# Nanobody variants against a bacterial DUF1491 family protein

Target sequence: MRVTTDFWVSALLRRVFSAGGFAAIVKRGATEAGAVFVMSRNRLGETALYGPAPQTSYDSARPDERHFSPLNVGEDTAALEARLEKEKRFDPDIWVVEIEAGQTPVEELISIAKL

Starting nanobody, numbered sequentially along the chain: EVQLVESGGGLVQPGGSLRLSCAASGFTSDDYYDYWVRQAPGKGLEWVATILSWRGYTYYVDSVKGRFTISRDNAKKSLYLQMNSLRAEDTAVYYCARQDVSSIPDPGALDDFQYRGQGTLVTVSS

Co-folded model of the target and the binder:
């Protein structure tokens, strides 16, 4: 049995706030099973965009765990936003969450797939 | 004793602009999450924007990015929402809200703010 995306996103928000950060759902997607994209901002103002890891599935041994891959890693916020707009056009059911992780690194707040 | 009071709502044509104001009084701490939320006719509350009082960082729901700007004036103890390029779907009662940093906010639970004003109506209609 898997948790809904709505529930998973709510749990993520609580995790971020408990770690002293900030999070907001900037675009809601499909309640039951929408993909989740995360845009993060660190203490230096640097941004990163994360999307679902291509080879991971939350339905294996850990069905409620979601794995993420960096999509556009760099300082160019305009490029990250353009990529995100492209994802929204292809799949309107996606969720977009923006996070400021504060002092907690983003990899402690979401599971990032290794290379 | 503690109040948030919104103003600046009204009737505007699509493509137009309005600036909402929120006057804060009676607050004793400096560190808040300040929010604008809205409720369209027949719908639930929707988060619109947040500014972090201690950092000035801003966050917006996707549907208003590039059109709306949240800001603060600490000397006037006021929160603002500049709304440009208004659309019919922006029609709503707009509320300012404030949450103490020590109380962990959950934007998905928008009826749980520590402090929320009475609202100001924005109607976007031709």
């Amino acid at each position: 049995m898997r948790v809904t995306t709505d529930f998973w996103v709510s749990a993520l928000l609580r995790r971020v706030f408990s770690a002293g950060g900030f999070a907001a759902i900037v675009k809601r997607g499909a309640t039951e099973a929408g993909a989740v994209f995360v845009m993060s901002r660190n203490r230096l103002g640097e941004t990163a965009l994360y999307g679902p890891a291509p080879q991971t599935s939350y339905d294996s041994a850990r069905p409620d765990e979601r794995h993420f891959s960096p999509l556009n890693v760099g300082e160019d916020t305009a490029a990250l936003e353009a990529r995100l707009e492209k994802e929204k056009r292809f799949d309107p059911d996606i969720w977009v969450v923006e996070i400021e992780a504060g002092q907690t690194p983003v990899e402690e707040l979401i599971s990032i797939a290794k290379l | 004793e503690v109040q948030l009071v919104e103003s600046g709502g009204g009737l505007v044509q699509p493509g137009g602009s309005l600036r909402l104001s929120c006057a804060a009084s009676g607050f004793t701490s400096d560190d808040y999450y300040d929010y604008w939320v809205r409720q369209a006719p027949g719908k639930g509350l929707e988060w619109v924007a947040t500014i972090l009082s201690w950092r000035g960082y801003t966050y917006y729901v996707d549907s208003v990015k590039g059109r709306f700007t949240i800001s603060r004036d600490n000397a006037k103890k006021s929160l603002y929402l500049q709304m440009n390029s208004l659309r019919a779907e922006d029609t709503a009662v707009y509320y300012c809200a404030r949450q103490d940093v020590s109380s962990i906010p959950d934007p998905g639970a928008l009826d749980d703010f520590q402090y929320r004003g009475q609202g100001t109506l924005v109607t976007v209609s031709s």

Nothing here has been measured: every structure and every effect on binding comes from computational prediction.

## W54Y

W54, in the binder's CDR2, makes no lasting contact with the target. In which direction does W54Y shift predicted affinity?

Downward; affinity likely drops, and the starting sequence remains the working design. The variant cannot be placed reliably on the target, and the contacts do not explain why a smaller aromatic ring costs anything here.

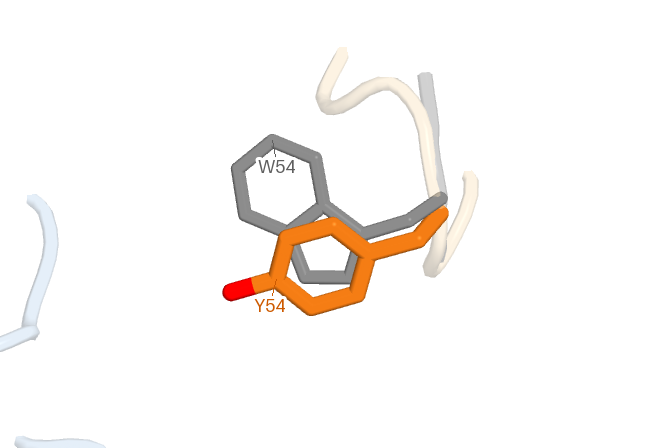
W54Y laid onto the earlier pose, with the old side chain gray and the new one orange; target residues, blue in these close-ups, are too distant to appear. Throughout, dashed lines are the polar contacts of just the one model drawn; the text counts only contacts that most of the models share.

## I104V

I104, in the binder's CDR3, rests against F17 on a target helix. Is the I104V variant predicted to bind more tightly than the working design?

Yes, more tightly in the model, and I104V joins the working design. V104 still lies against target F17. Valine is hydrophobic and branched like isoleucine but one carbon smaller, so it may fit beside the ring more easily, though the unchanged contact does not settle the reason.

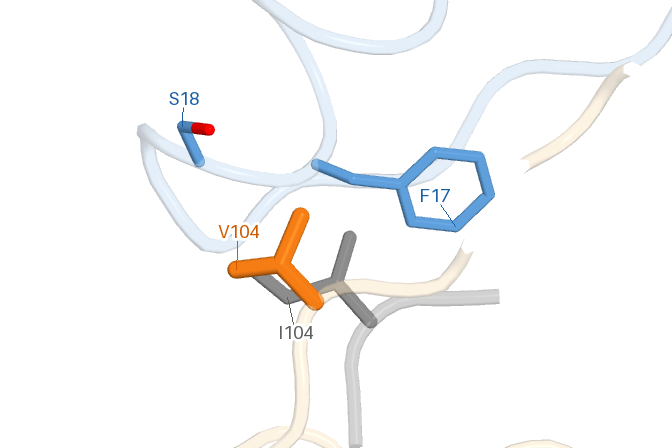
I104V with target F17 and S18.

## R55Y

Binder R55, in CDR2, forms a salt bridge with target E100 and a hydrogen bond to the backbone of target R43. It lies against both, despite sharing R43's positive charge. Might R55Y make this a weaker binder in the prediction?

Yes, a far weaker predicted binder, so R55 stays. No dependable bound arrangement emerges. Tyrosine is neutral and stiffer, and probably cannot reproduce arginine's reach toward the target's loop backbone and nearby carboxylate.

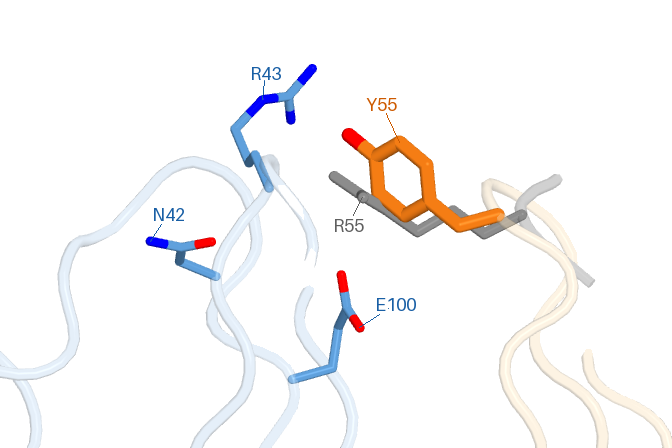
R55Y laid onto the earlier pose, with target N42, R43 and E100.

## Y57K

The ring of binder Y57, in CDR2, leans on target R41 and E100. Should Y57K be considered a downgrade from the working design?

Yes, a large predicted downgrade, and Y57 is kept. The variant's position on the target is uncertain. Lysine could in principle pair with E100, but it gives up a flat packing surface and would bring positive charge near R41; either may contribute.

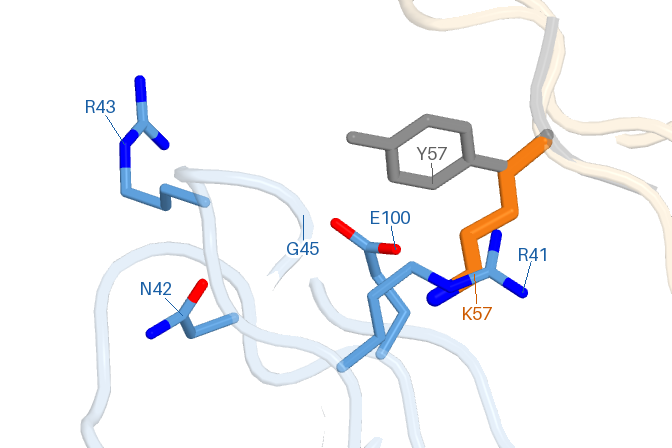
Y57K overlaid on the earlier pose, with target R41, N42, R43, G45 and E100.

## S102N

S102, in the binder's CDR3, has no regular partner on the target. Say we introduce S102N: gain, loss, or no real change in predicted binding?

A large predicted loss, so serine stays. The model finds no convincing complex. Target contacts offer no explanation, although the larger amide might disturb the shape of CDR3.

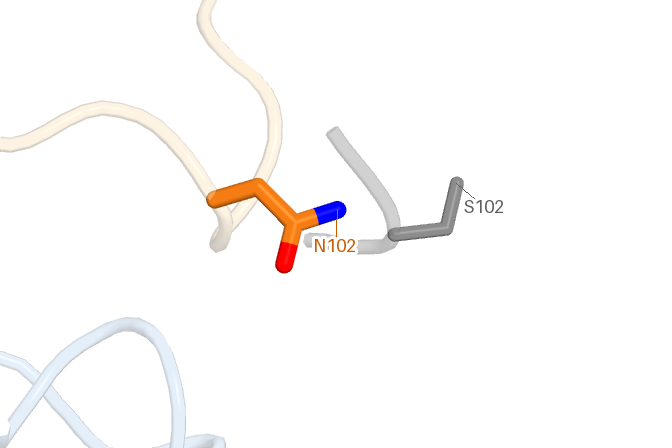
S102N laid onto the earlier pose, with no target residue near enough to draw.

## Y33W

Binder Y33, in CDR1, nestles against target F17 and F22 and hydrogen-bonds to the backbone of target G21. Weaker or stronger in the model: the binder with Y33W?

Much weaker, by prediction, and Y33 remains. The variant has no well-defined placement. Tryptophan is still aromatic, but it is bulkier and lacks the hydroxyl, so it probably cannot combine ring packing and hydrogen bonding in the same space.

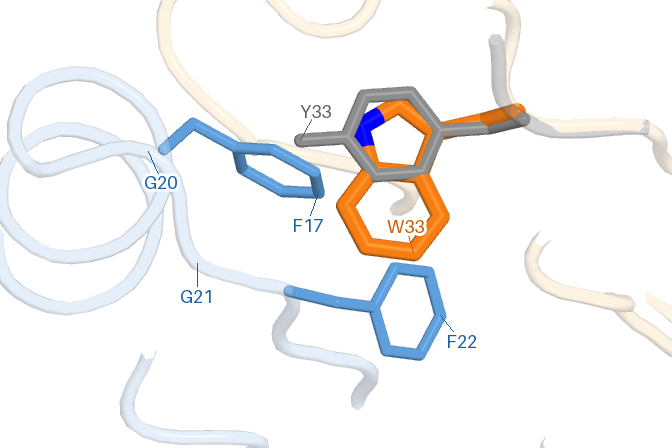
Y33W superimposed on the earlier pose, with target F17, G20, G21 and F22.

## R55L

Leucine replaces the binder's CDR2 arginine, which reaches target E100 and the backbone of target R43. Which way does R55L move predicted affinity?

Downward; affinity likely drops sharply, and the working design keeps R55. No trustworthy contacts can be assigned. Leucine is shorter and its side chain cannot hydrogen-bond. Together with R55Y, this suggests that the position needs a long, flexible donor, with hydrophobic bulk a poor replacement.

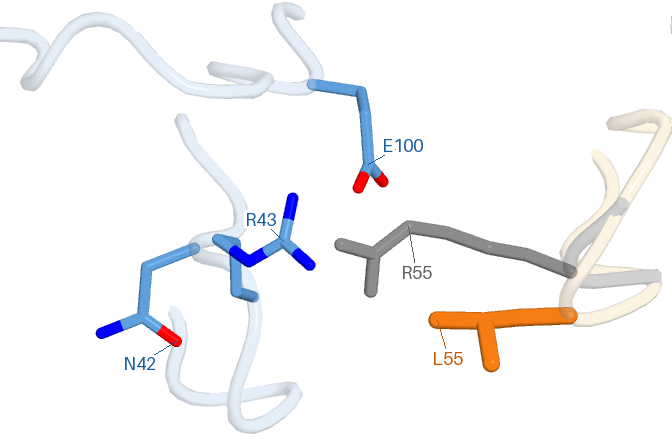
R55L laid onto the earlier pose, with target N42, R43 and E100.

## Y59L

Binder Y59, in CDR2, lies across F22 and E98 on the target's strands and hydrogen-bonds to target E100. Is the Y59L variant expected to bind more tightly than the working design?

No, far less tightly in the prediction, so Y59 stays. How the variant would dock is unresolved. Leucine keeps some hydrophobic character but lacks the broad ring and polar tip that seem to suit this partly aromatic, partly acidic patch.

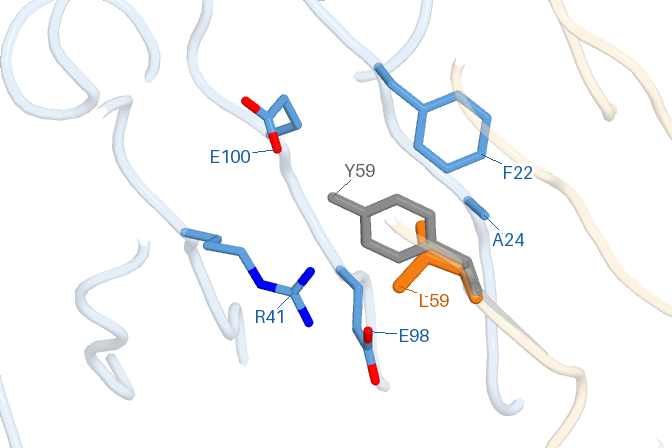
Y59L overlaid on the earlier pose, with target F22, A24, R41, E98 and E100.

## T50V

T50, in the binder's CDR2, touches the ring of target F22. Could you tell whether T50V makes the nanobody a weaker predicted binder?

It does, a much weaker one in the model, and T50 is retained. The variant settles into no reliable pose. Valine is nearly the same shape and would seem to suit phenylalanine, so that contact does not explain the result. Threonine's hydroxyl may help organize the binder itself.

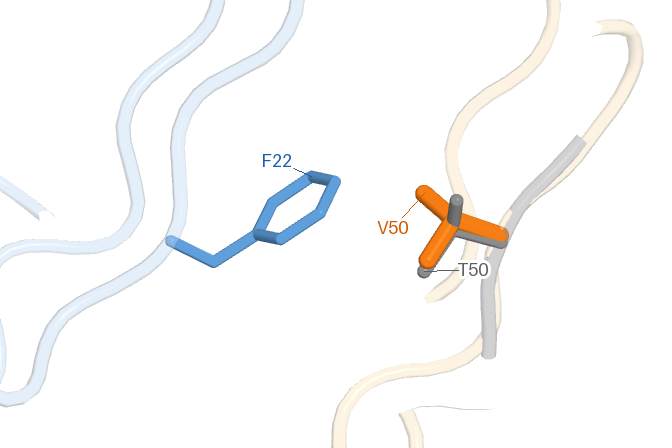
T50V laid onto the earlier pose, with target F22.

## Y59R

Arginine replaces the binder's CDR2 tyrosine that meets target F22, E98 and E100. Does Y59R count as a downgrade from the working design?

Yes, a steep predicted downgrade, and tyrosine stays. The modelled complex is too uncertain to establish any new salt bridge. As with Y59L, loss of the aromatic ring is a plausible cause, and a positive charge near the glutamates apparently does not compensate.

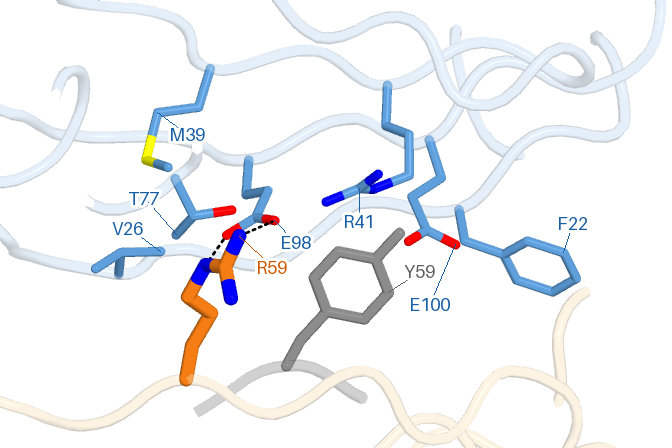
Y59R with target F22, V26, M39, R41, T77, E98 and E100.

## Y33N

Binder Y33 joins CDR1 to target F17, F22 and the G21 backbone. Suppose we build in Y33N: is the expected effect on binding a gain, a loss, or no real change?

A heavy predicted loss, leaving Y33 in place. No clear binding mode emerges. Asparagine can hydrogen-bond, but is probably too short to reach G21 or cover the phenylalanines. Like tryptophan, it offers only part of tyrosine's chemistry.

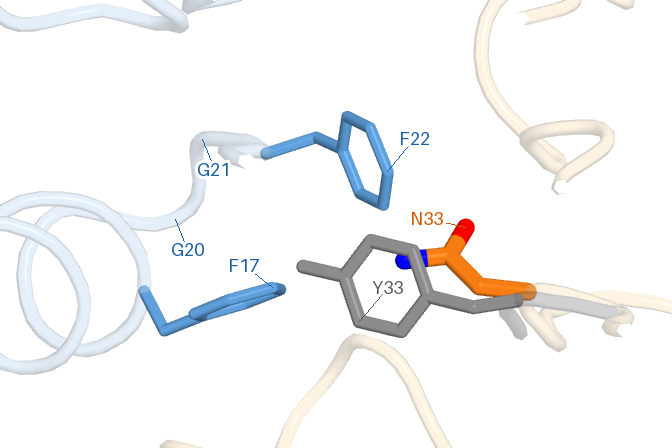
Y33N overlaid on the earlier pose, with target F17, G20, G21 and F22.

## V101P

V101, in the binder's CDR3, does not consistently touch the target. Weaker or stronger, as predicted: the binder with V101P?

Far weaker in the model, so valine is kept. The variant cannot be docked with any certainty, and no lost contact at this position accounts for that. Proline restricts the backbone and removes its amide hydrogen, which could reshape the loop.

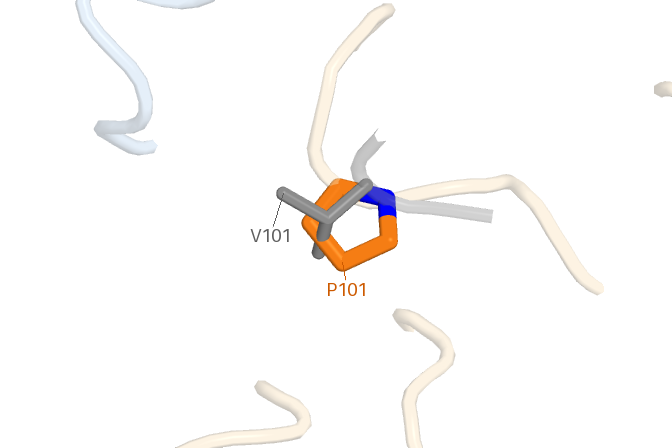
V101P laid onto the earlier pose, with no target residue close enough to show.

## P107L

Binder P107, in CDR3, sits against L13, R14 and F17 on a target helix. Which direction do you predict for affinity with P107L?

Downward; affinity likely falls a long way, and P107 stays. The new side chain's contacts cannot be determined. Proline's compact ring probably fits the helix surface while holding the loop in shape, whereas leucine needs more room and frees the backbone.

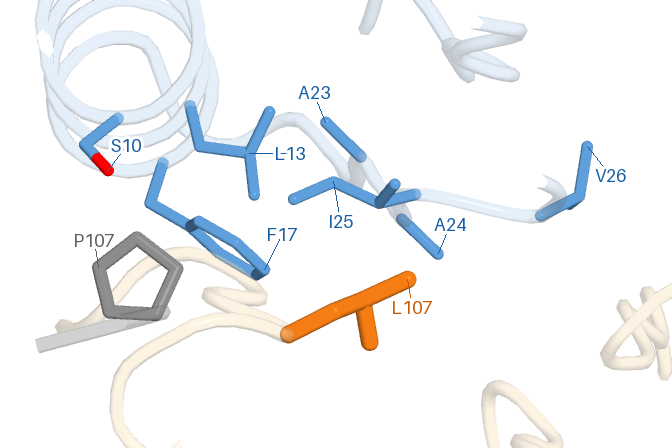
P107L superimposed on the earlier pose, with target S10, L13, F17, A23, A24, I25 and V26.

## D106L

D106, in the binder's CDR3, forms a salt bridge with target R14. Does the modelled D106L variant bind more tightly than the working design?

No, it is predicted to bind much less tightly, so D106 remains. The prediction yields no credible pose. Leucine cannot pair with arginine's charge, and losing that attraction is the likeliest explanation.

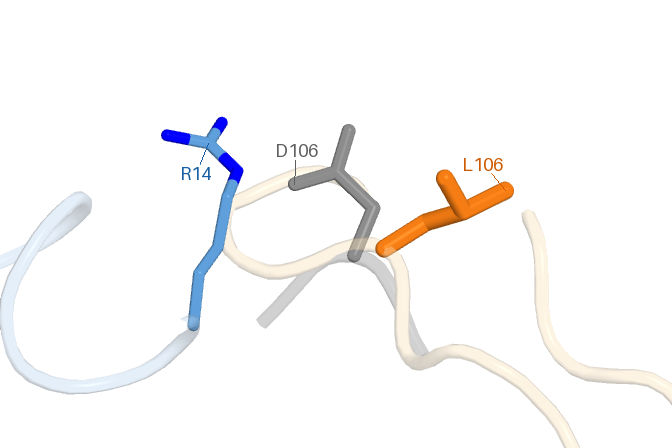
D106L laid onto the earlier pose, with target R14.

## T58N

Binder T58, in CDR2, only grazes target R41. Would you expect T58N to make this a weaker binder?

Yes, a far weaker predicted binder, and T58 is kept. The variant's orientation on the target is left unclear. So slight a contact hardly explains the effect; perhaps threonine's branched side chain supports the extended backbone that presents binder Y57 and Y59.

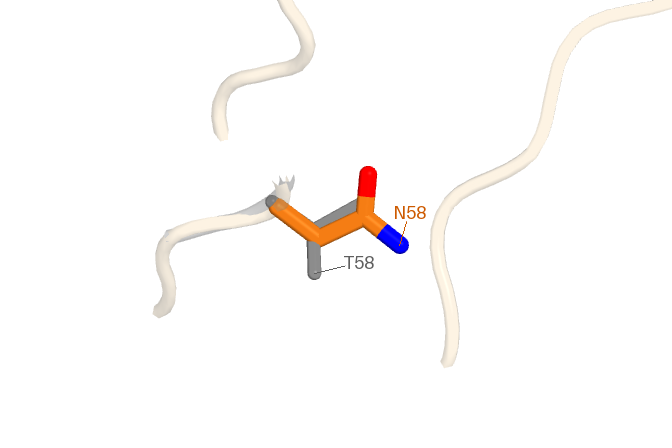
T58N overlaid on the earlier pose, with no target residue near enough to draw.

## G108L

G108, in the binder's CDR3, has no side chain and no persistent target contact. Should we regard G108L as a downgrade from the working design?

No, it is a predicted upgrade, and the working design becomes I104V+G108L. L108 now rests against target S10 and L13. It likely buries more of the helix surface, with leucine against leucine extending the hydrophobic patch beside binder P107.

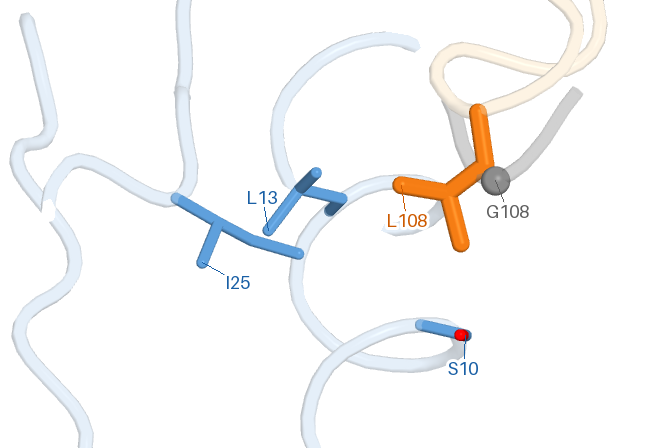
G108L with target S10, L13 and I25.

## Y33L

In the working design, CDR1's Y33 still contacts target F17 and F22 and hydrogen-bonds to the target's G21 backbone. Say we make Y33L: gain, loss, or no real change in computed binding?

A large computed loss, so Y33 stays. The variant lacks a dependable placement. Hydrophobicity alone seems insufficient: leucine, asparagine and tryptophan all lack tyrosine's pairing of a single ring with a terminal hydroxyl.

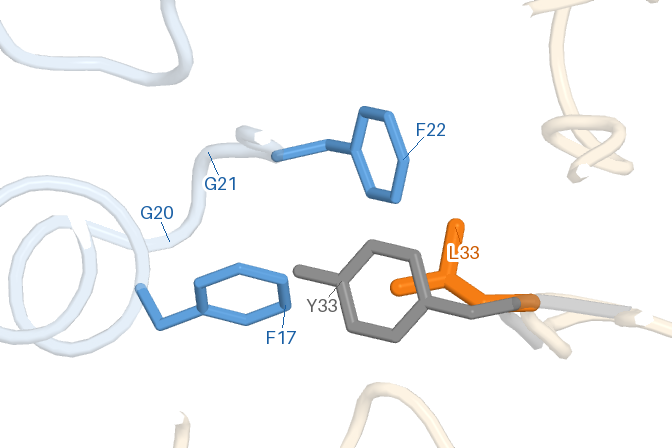
Y33L laid onto the earlier pose, with target F17, G20, G21 and F22.

## W54Y

Binder W54, in CDR2, still has no stable target partner in the working design, which carries I104V+G108L. Weaker or stronger in the prediction: this binder with W54Y?

Stronger, as predicted, and W54Y is carried forward. Y54 lies against target R43 and hydrogen-bonds to its backbone. Meanwhile, target E100 loses its salt bridge with binder R55 and its hydrogen bond with binder Y59. The new hold on the target loop may outweigh those losses.

The same substitution lowers predicted affinity in the starting sequence, so its value appears to depend on the rest of the binder. The contacts do not show why, and neither CDR3 substitution can be singled out as the cause.

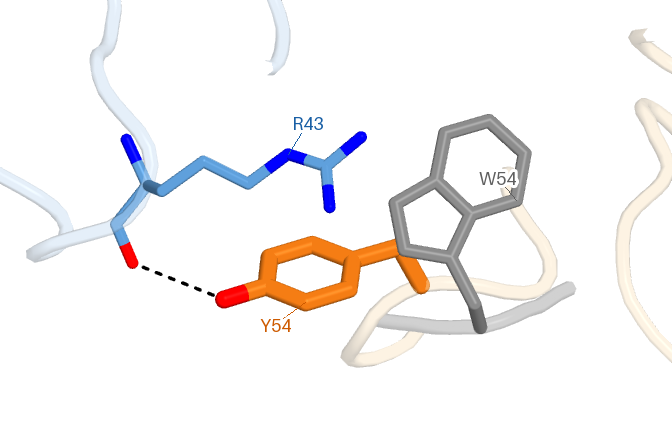
W54Y with target R43.

## W54Y+I104V+G108L

The best design of the series carries these three substitutions. It ranks far above the start in the predictions, and its interface is modelled with confidence.

Final sequence: EVQLVESGGGLVQPGGSLRLSCAASGFTSDDYYDYWVRQAPGKGLEWVATILSYRGYTYYVDSVKGRFTISRDNAKKSLYLQMNSLRAEDTAVYYCARQDVSSVPDPLALDDFQYRGQGTLVTVSS

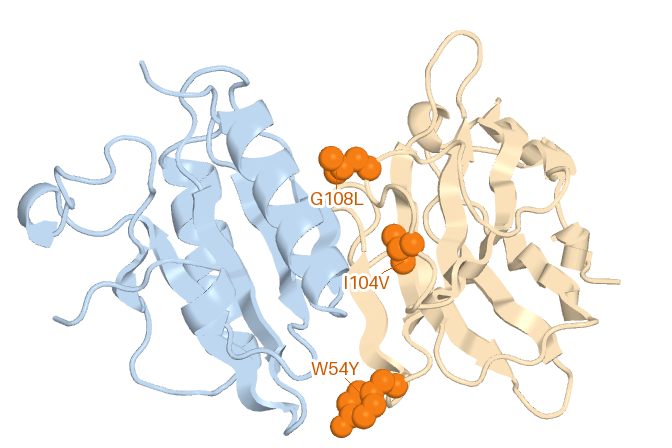
The whole final complex, with the target pale blue, the binder pale orange and the side chains of W54Y+I104V+G108L as orange spheres.

## What the predictions favor against this target

The predictions favor a closely fitted cover over target F17 and F22. Binder Y33 spans both and reaches the target's G21 backbone, and tyrosine is preferred to every alternative tried there. Binder Y35, T50, L52 and Y59 also surround F22. Along the target helix, CDR3 does best with a compact valine at 104, an acidic residue at 106 facing target R14, proline at 107 and leucine at 108 against target S10 and L13.

On the target's charged strands and adjoining loop, the predictions favor tyrosines at binder 57 and 59 for packing, and arginine at 55 to reach the backbone of target R43. Tyrosine at binder 54 reaches that backbone too, but is favored only in the design carrying I104V+G108L. The framework also takes part, though it is not varied here: binder W47 meets target A24 and V26, binder D62 pairs with target K88 and the V26 backbone, and binder K65 pairs with target E98.

The predictions argue against trading binder Y57 or Y59 for a positive charge, or replacing binder R55 or D106 with a hydrophobic residue. They also disfavor T50V, T58N, V101P and S102N, so a modest substitution or a position with little target contact cannot be assumed safe.